The target is a DUF1232 domain-containing protein from Euzebyales, possibly a single domain of it, and the binder is a nanobody.

Target sequence: MRAAETDGGAAHALLRLVADVGLLLKDLATDPRVPGRDRLAAALAVAYLASPVDVIPDWILGAGQADDVMVAVVAFRRLLHGAGYDVIYELWRGTDEGLALVLTLAGVQE

Starting nanobody: QVQLQESGGGLVQAGGSLRLSCAASGSTSIFNGMGWYRQAPGKQREFVAISRSVGTAYAGSVKGRFTISRDNAKNTVYLQMNSLEPEDTAVYYCNVKEIYDQYWGQGTQVTVSA

Predicted complex (target, then binder):
């Protein structure tokens, strides 16, 4: 019972972080300060994810989802690294703890 | 509703300095960020600087010349602008960021004459 209530708080925090990252990526995708090569890489990743390619056999459907996650992670890191510290600091809408985590995960330095 | 009161703008000769202040009122205790944007005639509003609890960030064009600082007890942000150039002429807007929301001041004019 107590674990479920504690886990509920952690799940809420995770959902907030995911939402904040999504808002940051949306802002970065339209920001001219992000270098064109990094936006190009992200655009190619989006095109890959949006591809209407026929689904591979059912037994590898999970593998297809893993590929999508990996492509999203690469696009995420590419955009954040291309944007740089100052742009991310300006655009971030979440908590300061979330910002520090995002910058660390993306390997973005001042 | 958050209210922002800016001060410190004015006319200055190139190479001079100004210090802008912005006090926030009518708000909860802590903003995620407090900072400054500027808009020159005929141009889009552009980022200048922001102060967050974990650090500060600056636009490349002002880095090294402008310094942002913050007094959380007063909910006030300051922008020290040194080595001003005519290209810094703009209306400077205070901006405070809450989670998912942001608020803008009415702006203060900074004019840098050659």
């Amino acid at each position: 019972m107590r674990a479920a209530e504690t886990d509920g708080g952690a799940a809420h925090a995770l959902l907030r972080l995911v939402a904040d990252v999504g808002l940051l990526l949306k802002d970065l995708a339209t920001d001219p300060r992000v270098p064109g090569r990094d936006r190009l890489a992200a655009a190619l990743a989006v095109a890959y994810l949006a591809s209407p390619v026929d689904v591979i056999p059912d037994w590898i459907l999970g593998a297809g989802q893993a590929d999508d996650v990996m492509v999203a992670v690469v696009a995420f890191r590419r955009l954040l690294h291309g944007a740089g510290y100052d742009v991310i600091y300006e655009l971030w809408r979440g908590t300061d703890e979330g910002l520090a985590l995002v910058l660390t995960l993306a390997g973005v330095q001042e | 509703q958050v209210q922002l009161q800016e001060s410190g703008g004015g006319l200055v000769q190139a190479g001079g300095s100004l210090r802008l202040s912005c006090a926030a009122s009518g708000s909860t205790s802590i903003f995620n960020g407090m900072g400054w944007y500027r808009q020159a005639p005929g141009k889009q509003r552009e980022f200048v600087a922001i102060s967050r609890s974990v650090g500060t960030a600056y636009a490349g064009s002002v880095k090294g010349r402008f310094t942002i600082s913050r007094d959380n007890a007063k909910n006030t942000v300051y922008l020290q602008m040194n080595s001003l150039e005519p290209e810094d002429t703009a209306v400077y807007y205070c901006n405070v960021k809450e989670i998912y929301d942001q608020y803008w001041g009415q702006g203060t004019q900074v004019t840098v004459s050659a």

Numbering runs sequentially along each chain and follows no antibody scheme. The site combines helices and loops: the target's helices present acidic Asp20, Asp86, Glu90 and Asp96 along with aromatic Tyr89, while a loop includes Trp92 through Thr95. All structures and binding outcomes here are computed, not measured.

Each mutant is compared with the baseline, the best design so far, which is initially the starting nanobody. Substituted residues always belong to the binder, and the partners they touch belong to the target.

The first mutant carries V54L, G55V and T56L in CDR2. Val54 rests against target Tyr89 and Asp96, Gly55 grazes Tyr89, and the Thr56 backbone hydrogen-bonds to Tyr85. Relative to the baseline, the predicted outcome is a large loss. No reliable complex emerges, so new contacts cannot be read, but three larger side chains may crowd the loop.

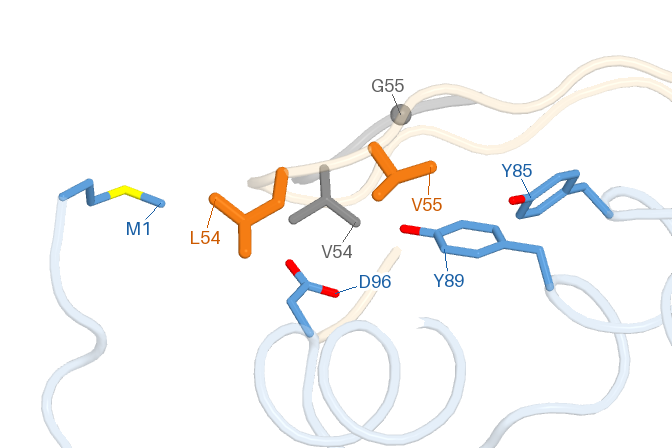
V54L and G55V near target Tyr85, Tyr89 and Asp96, with old side chains gray, new ones orange and target residues blue. Dashes in these pictures mark polar contacts in a single prediction; the discussion ignores those that don't recur across predictions.

Next, N32A in CDR1 joins R52K and S53L in CDR2. Asn32 hydrogen-bonds to the target's Gly94 backbone, and Ser53 to Asp96. Arg52 forms a salt bridge with Asp96 and bonds to the backbones of Tyr89 and Trp92. After these substitutions, predicted affinity is much lower, with no dependable pose. Lysine keeps the charge but probably cannot reproduce arginine's spread of hydrogen bonds, while alanine and leucine lack polar side chains.

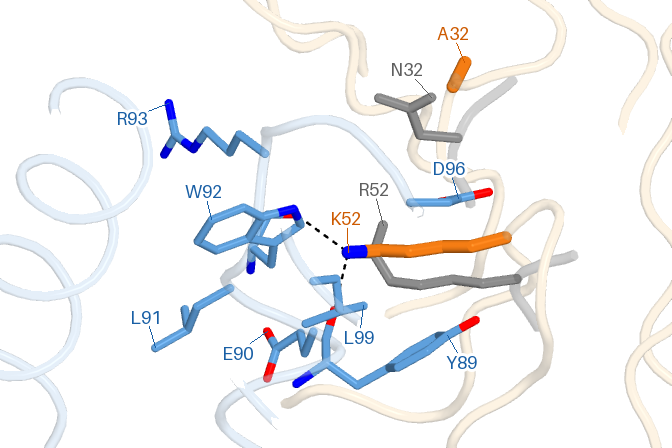
R52K and N32A beside target Tyr89, Trp92 and Asp96.

Now consider R52K with G55A and, in CDR3, Y100G. Besides Arg52's network and Gly55's light contact, this involves Tyr100, which hydrogen-bonds to target Asp20 and lies against Leu23 and Arg93. The combination is likely a major setback. The binder cannot be placed with confidence, plausibly because two loops lose anchors together.

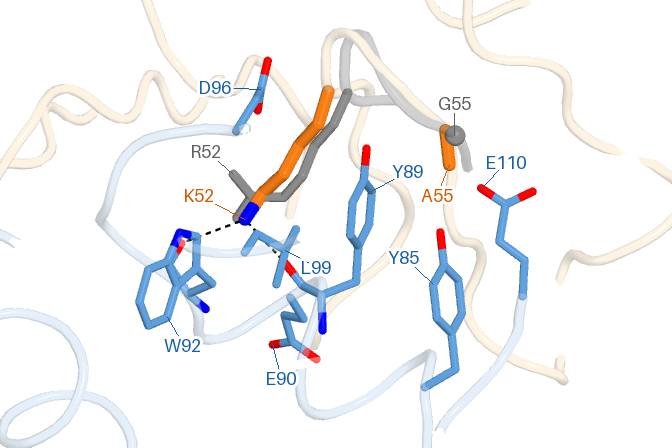
R52K and G55A near target Tyr89, Trp92 and Asp96.

Another mutant combines A57V, E98S and Y100W. Ala57 sits against target Asp86 and Tyr89, Glu98 in CDR3 brushes Arg93, and Tyr100 bonds to Asp20. These substitutions are predicted to leave a much weaker binder, of uncertain placement. Tryptophan is aromatic but lacks tyrosine's hydroxyl, and branched valine may be too wide for position 57.

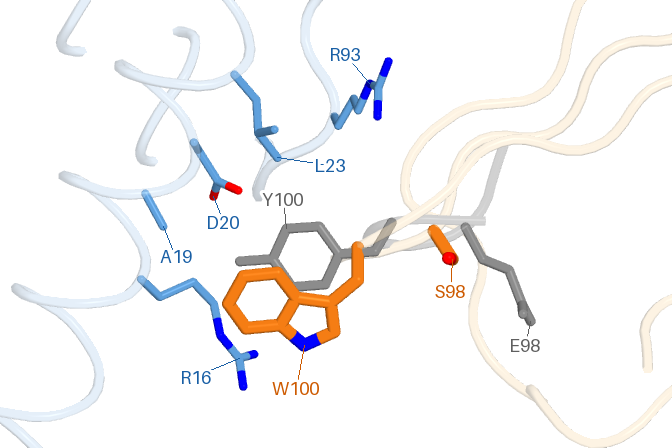
Y100W and E98S near target Asp20, Leu23 and Arg93.

G55V, A57P and Y100R replace the two small residues beside target Tyr89 and the tyrosine facing Asp20. Should they be adopted, the target is expected to be held far more weakly. No clear pose results. Arginine could in principle pair with Asp20, but target Arg16 and Arg93 may repel it, and proline may distort CDR2.

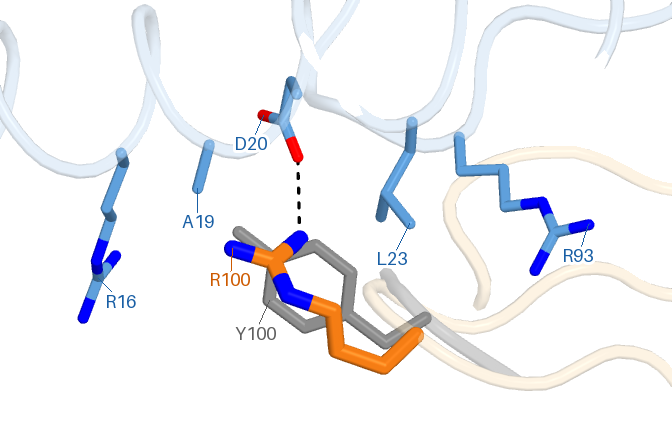
Y100R among target Arg16, Asp20 and Arg93.

Still working from the starting nanobody, take N32D, A57G and K97R. Asn32 bonds to the target's Gly94 backbone, Ala57 meets Asp86 and Tyr89, and Lys97 in CDR3 only just reaches Glu90. The computed outcome is a large gain, and all three substitutions enter the baseline.

Arg97 now hydrogen-bonds to the target's Glu90 backbone. Asp32 rests on Thr95 and bonds to the Asp96 backbone, despite the nearby like charge. Gly57 makes only faint contact, while binder Val54 exchanges its Tyr89 backbone bond and Asp96 contact for packing against target Ala100 and Leu103. Binder Tyr100 loses touch with Leu23. The new hydrogen bonds and nonpolar packing may explain the gain, but no single substitution can be credited.

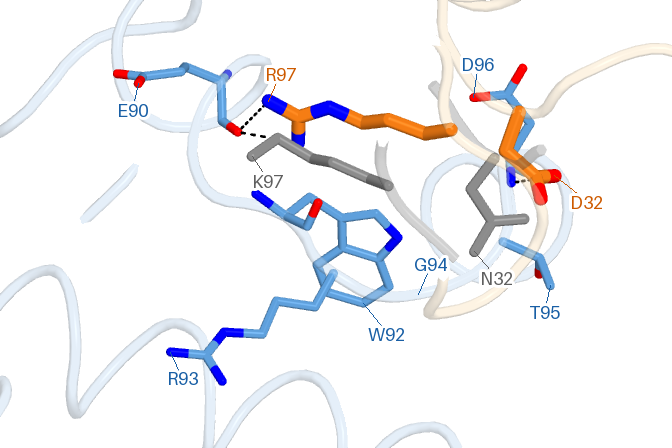
N32D and K97R beside target Glu90, Gly94, Thr95 and Asp96.

On this baseline come S53D, I99V and Y100F. Ser53 bonds to target Asp96, Ile99 in CDR3 leans on Thr95, and Tyr100 bonds to Asp20. Afterward, modelled affinity is far lower, and the complex is unresolved. Asp53 would presumably face a repelling carboxylate, and phenylalanine has no hydroxyl to offer Asp20.

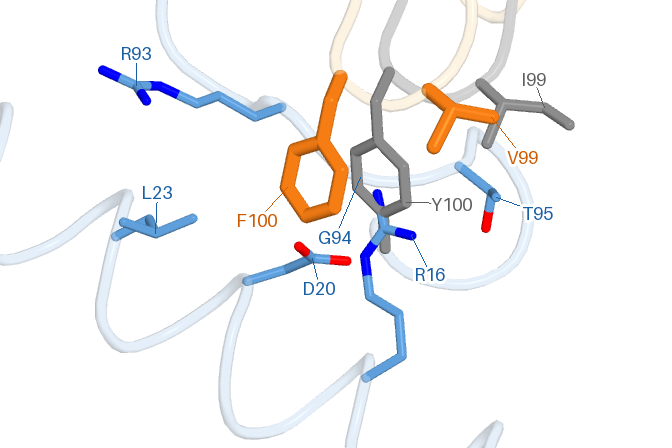
Y100F and I99V near target Asp20, Arg93 and Thr95.

D32Y, G57R and R97E alter the residues bonded to the target backbone at Asp96 and Glu90, plus the glycine beside Asp86 and Tyr89. This is likely a severe setback. No trustworthy pose is available, but Glu97 would bring negative charge toward Glu90, and the other two side chains may be too bulky.

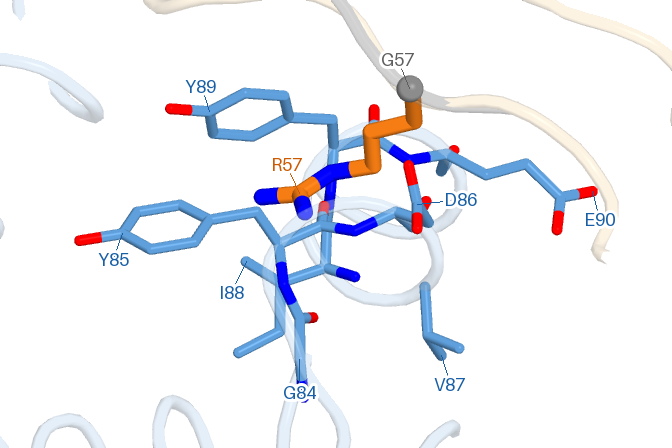
G57R laid onto the baseline pose, near target Asp86, Tyr89 and Glu90.

The next mutant has Y58H, R97M and Y100P. Tyr58 in CDR2 bonds through its backbone to target Asp86, Arg97 bonds to the Glu90 backbone, and Tyr100 engages Asp20 and Arg93. The prediction is a much weaker binder. Met97 and Pro100 make no steady contact, and His58 scarcely reaches Asp86. Binder Asp32 and Tyr37 also lose their hydrogen bonds. New bonds from binder Arg52 to Gly94 and from Val54 to Tyr89 apparently cannot compensate.

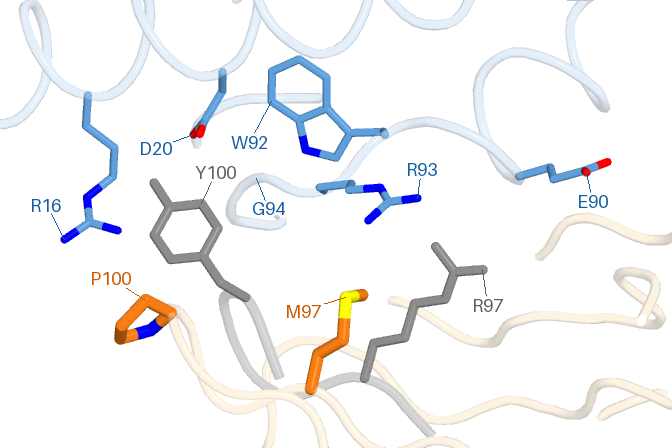
Y100P and R97M near target Asp20, Glu90 and Arg93.

I50T, R52H and Y58W all fall in CDR2. Ile50 lies against target Tyr89 and Glu90, Arg52 pairs with Asp96, and the Tyr58 backbone bonds to Asp86. With these adopted, the predicted hold on the target is far weaker, and no convincing complex forms. Histidine, shorter and mostly neutral, probably cannot keep the salt bridge, and threonine offers less nonpolar surface.

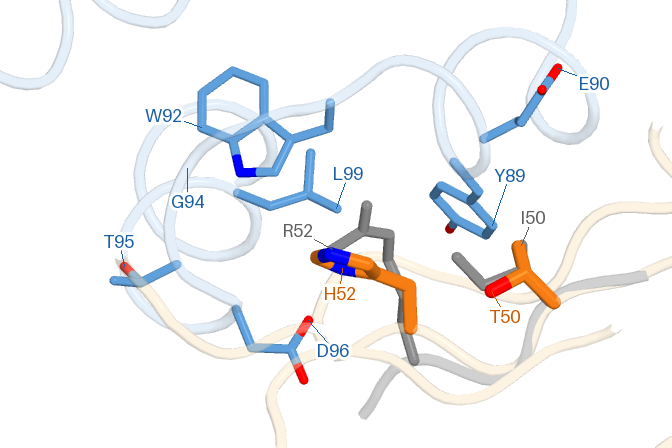
R52H and I50T superimposed on the baseline pose, near target Tyr89, Glu90 and Asp96.

T56E, G57Y and Y58W change a continuous stretch. Thr56 and Gly57 skim target Asp86 and Tyr89, next to Tyr58's backbone bond. Against the baseline, the computed result is a large loss. The pose is uncertain, though Glu56 may be repelled by Asp86 and the larger rings may not fit against the helix.

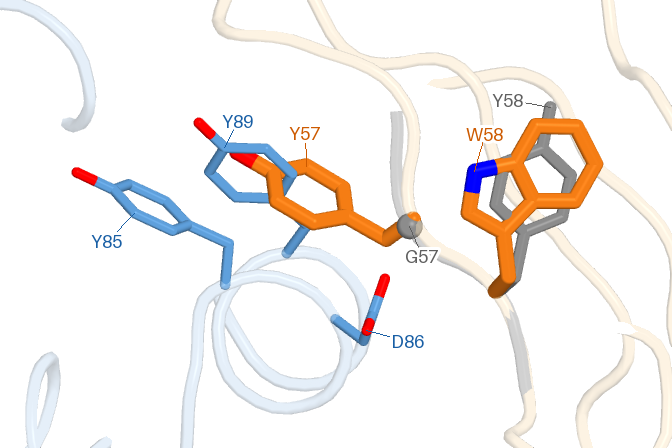
G57Y and Y58W laid onto the baseline pose, beside target Tyr85, Asp86 and Tyr89.

Now take F31L, Y58F and I99G. Phe31 in CDR1 grazes target Asp96, the Tyr58 backbone bonds to Asp86, and Ile99 rests on Thr95. After these substitutions, predicted affinity is higher, and this mutant becomes the baseline.

Phe58 keeps the backbone bond, which needs no hydroxyl, and Leu31 remains peripheral. Gly99 only brushes target Arg93 through Thr95, while binder Arg52 adds packing against Asp96. Glycine may let CDR3 settle more comfortably, but the contacts do not clearly explain the gain.

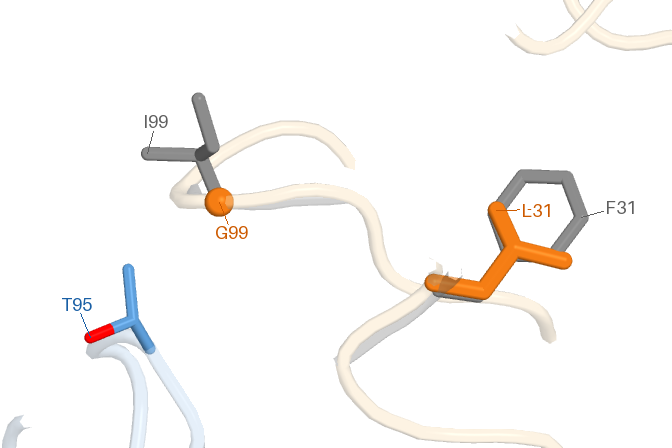
I99G and F31L, shown with target Thr95.

V54G, G57K and F58N follow. Val54 nestles among target Tyr89, Leu99, Ala100 and Leu103, Gly57 lies lightly beside Asp86, and the Phe58 backbone bonds to that aspartate. The set is likely a large setback, with no reliable pose. Removing valine presumably leaves the hydrophobic patch uncovered, and lysine may crowd position 57 despite its complementary charge.

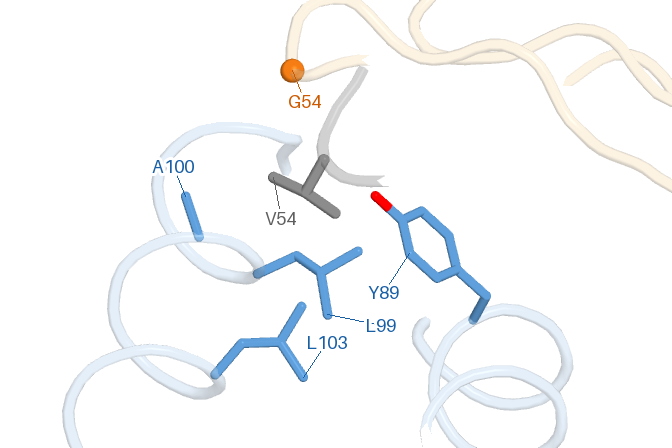
V54G beside target Tyr89, Leu99, Ala100 and Leu103.

G55R, T56F and Y100F replace two light contacts near target Tyr89 and a tyrosine that now hydrogen-bonds to both Arg16 and Asp20. They are expected to leave a far weaker binder. Its placement is unclear, and either the missing hydroxyl or added bulk in CDR2 could be responsible.

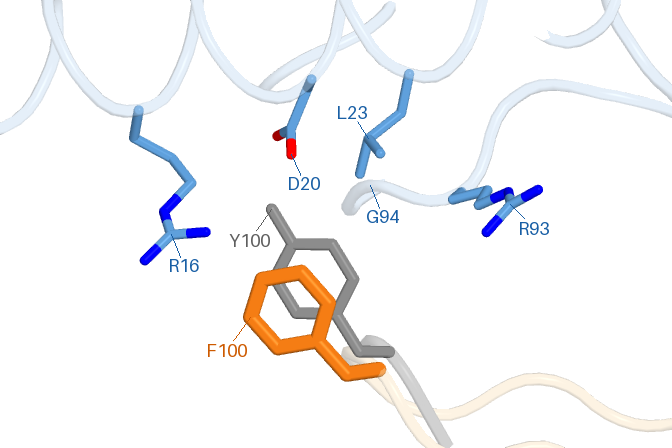
Y100F superimposed on the baseline pose, near target Arg16, Asp20 and Arg93.

Consider R52G, G55Y and R97Y. Arg52 pairs with target Asp96, Gly55 skims Tyr89, and Arg97 now bonds to the backbones of both Glu90 and Trp92. Should these be adopted, the target is predicted to be held much more weakly. No credible complex appears, probably because both arginines' hydrogen-bond networks are gone.

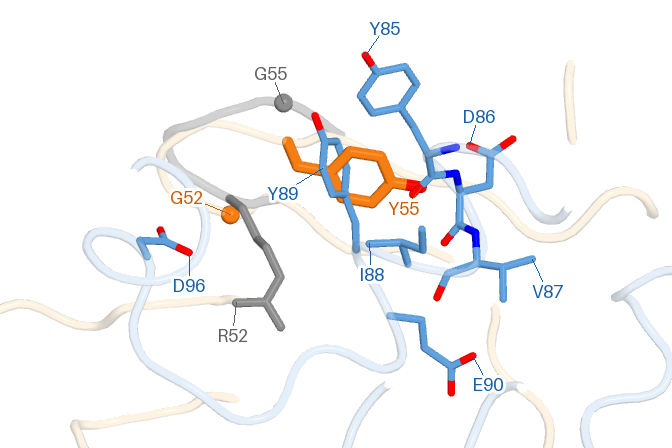
R52G and G55Y laid onto the baseline pose, near target Tyr85, Tyr89 and Asp96.

R52M, G55F and Y100L put hydrophobic residues where Arg52 meets target Asp96, Gly55 borders Tyr89, and Tyr100 bonds to Arg16 and Asp20. The modelled outcome is a large loss against the baseline, without a settled pose. Methionine and leucine can fill space, but presumably cannot replace those polar interactions.

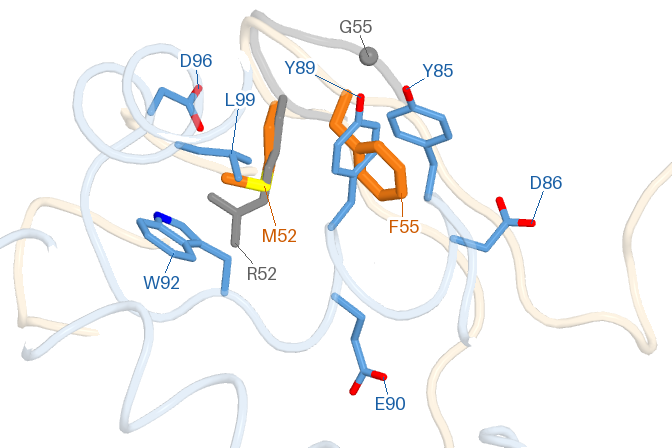
R52M and G55F superimposed on the baseline pose, near target Tyr89, Trp92 and Asp96.

The best design overall carries F31L, N32D, A57G, Y58F, K97R and I99G. It is predicted to bind far better than the starting nanobody, and its interface is modelled with confidence.

Final nanobody: QVQLQESGGGLVQAGGSLRLSCAASGSTSILDGMGWYRQAPGKQREFVAISRSVGTGFAGSVKGRFTISRDNAKNTVYLQMNSLEPEDTAVYYCNVREGYDQYWGQGTQVTVSA

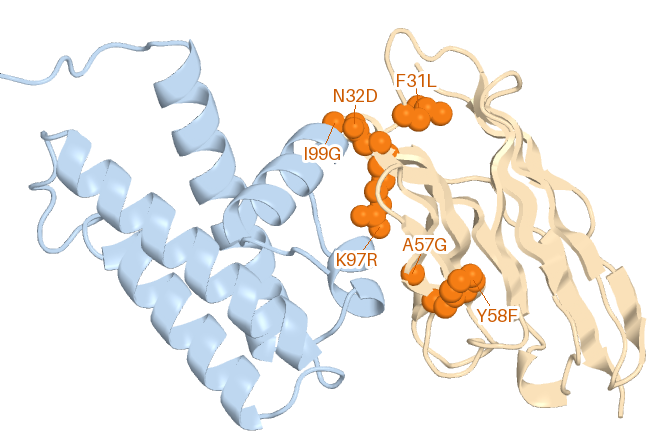
The whole final complex, with the target pale blue, the binder pale orange and side chains that differ from the start as orange spheres.

For this target, the predictions favor a polar core: binder Arg52 and Ser53 engaging target Asp96, with Arg52, Arg97 and Asp32 bonding to exposed target backbone. On the flanks, they favor nonpolar Val54 against the patch around target Leu103, and Tyr100 with both ring and hydroxyl facing Arg16 and Asp20. Binder Ile50 covers target Tyr89, framework Tyr37 and Phe47 meet Glu90, and framework Lys63 and the Phe58 backbone hold Asp86.

Glycine appears to suit binder positions 55, 57 and 99, and position 58 accepts tyrosine or phenylalanine. The predictions disfavor bulk at 55 through 57, acidic side chains at 53, 56 or 97, and replacement of Arg52 or Tyr100. Because every mutant changes several residues together, each of these preferences remains an inference.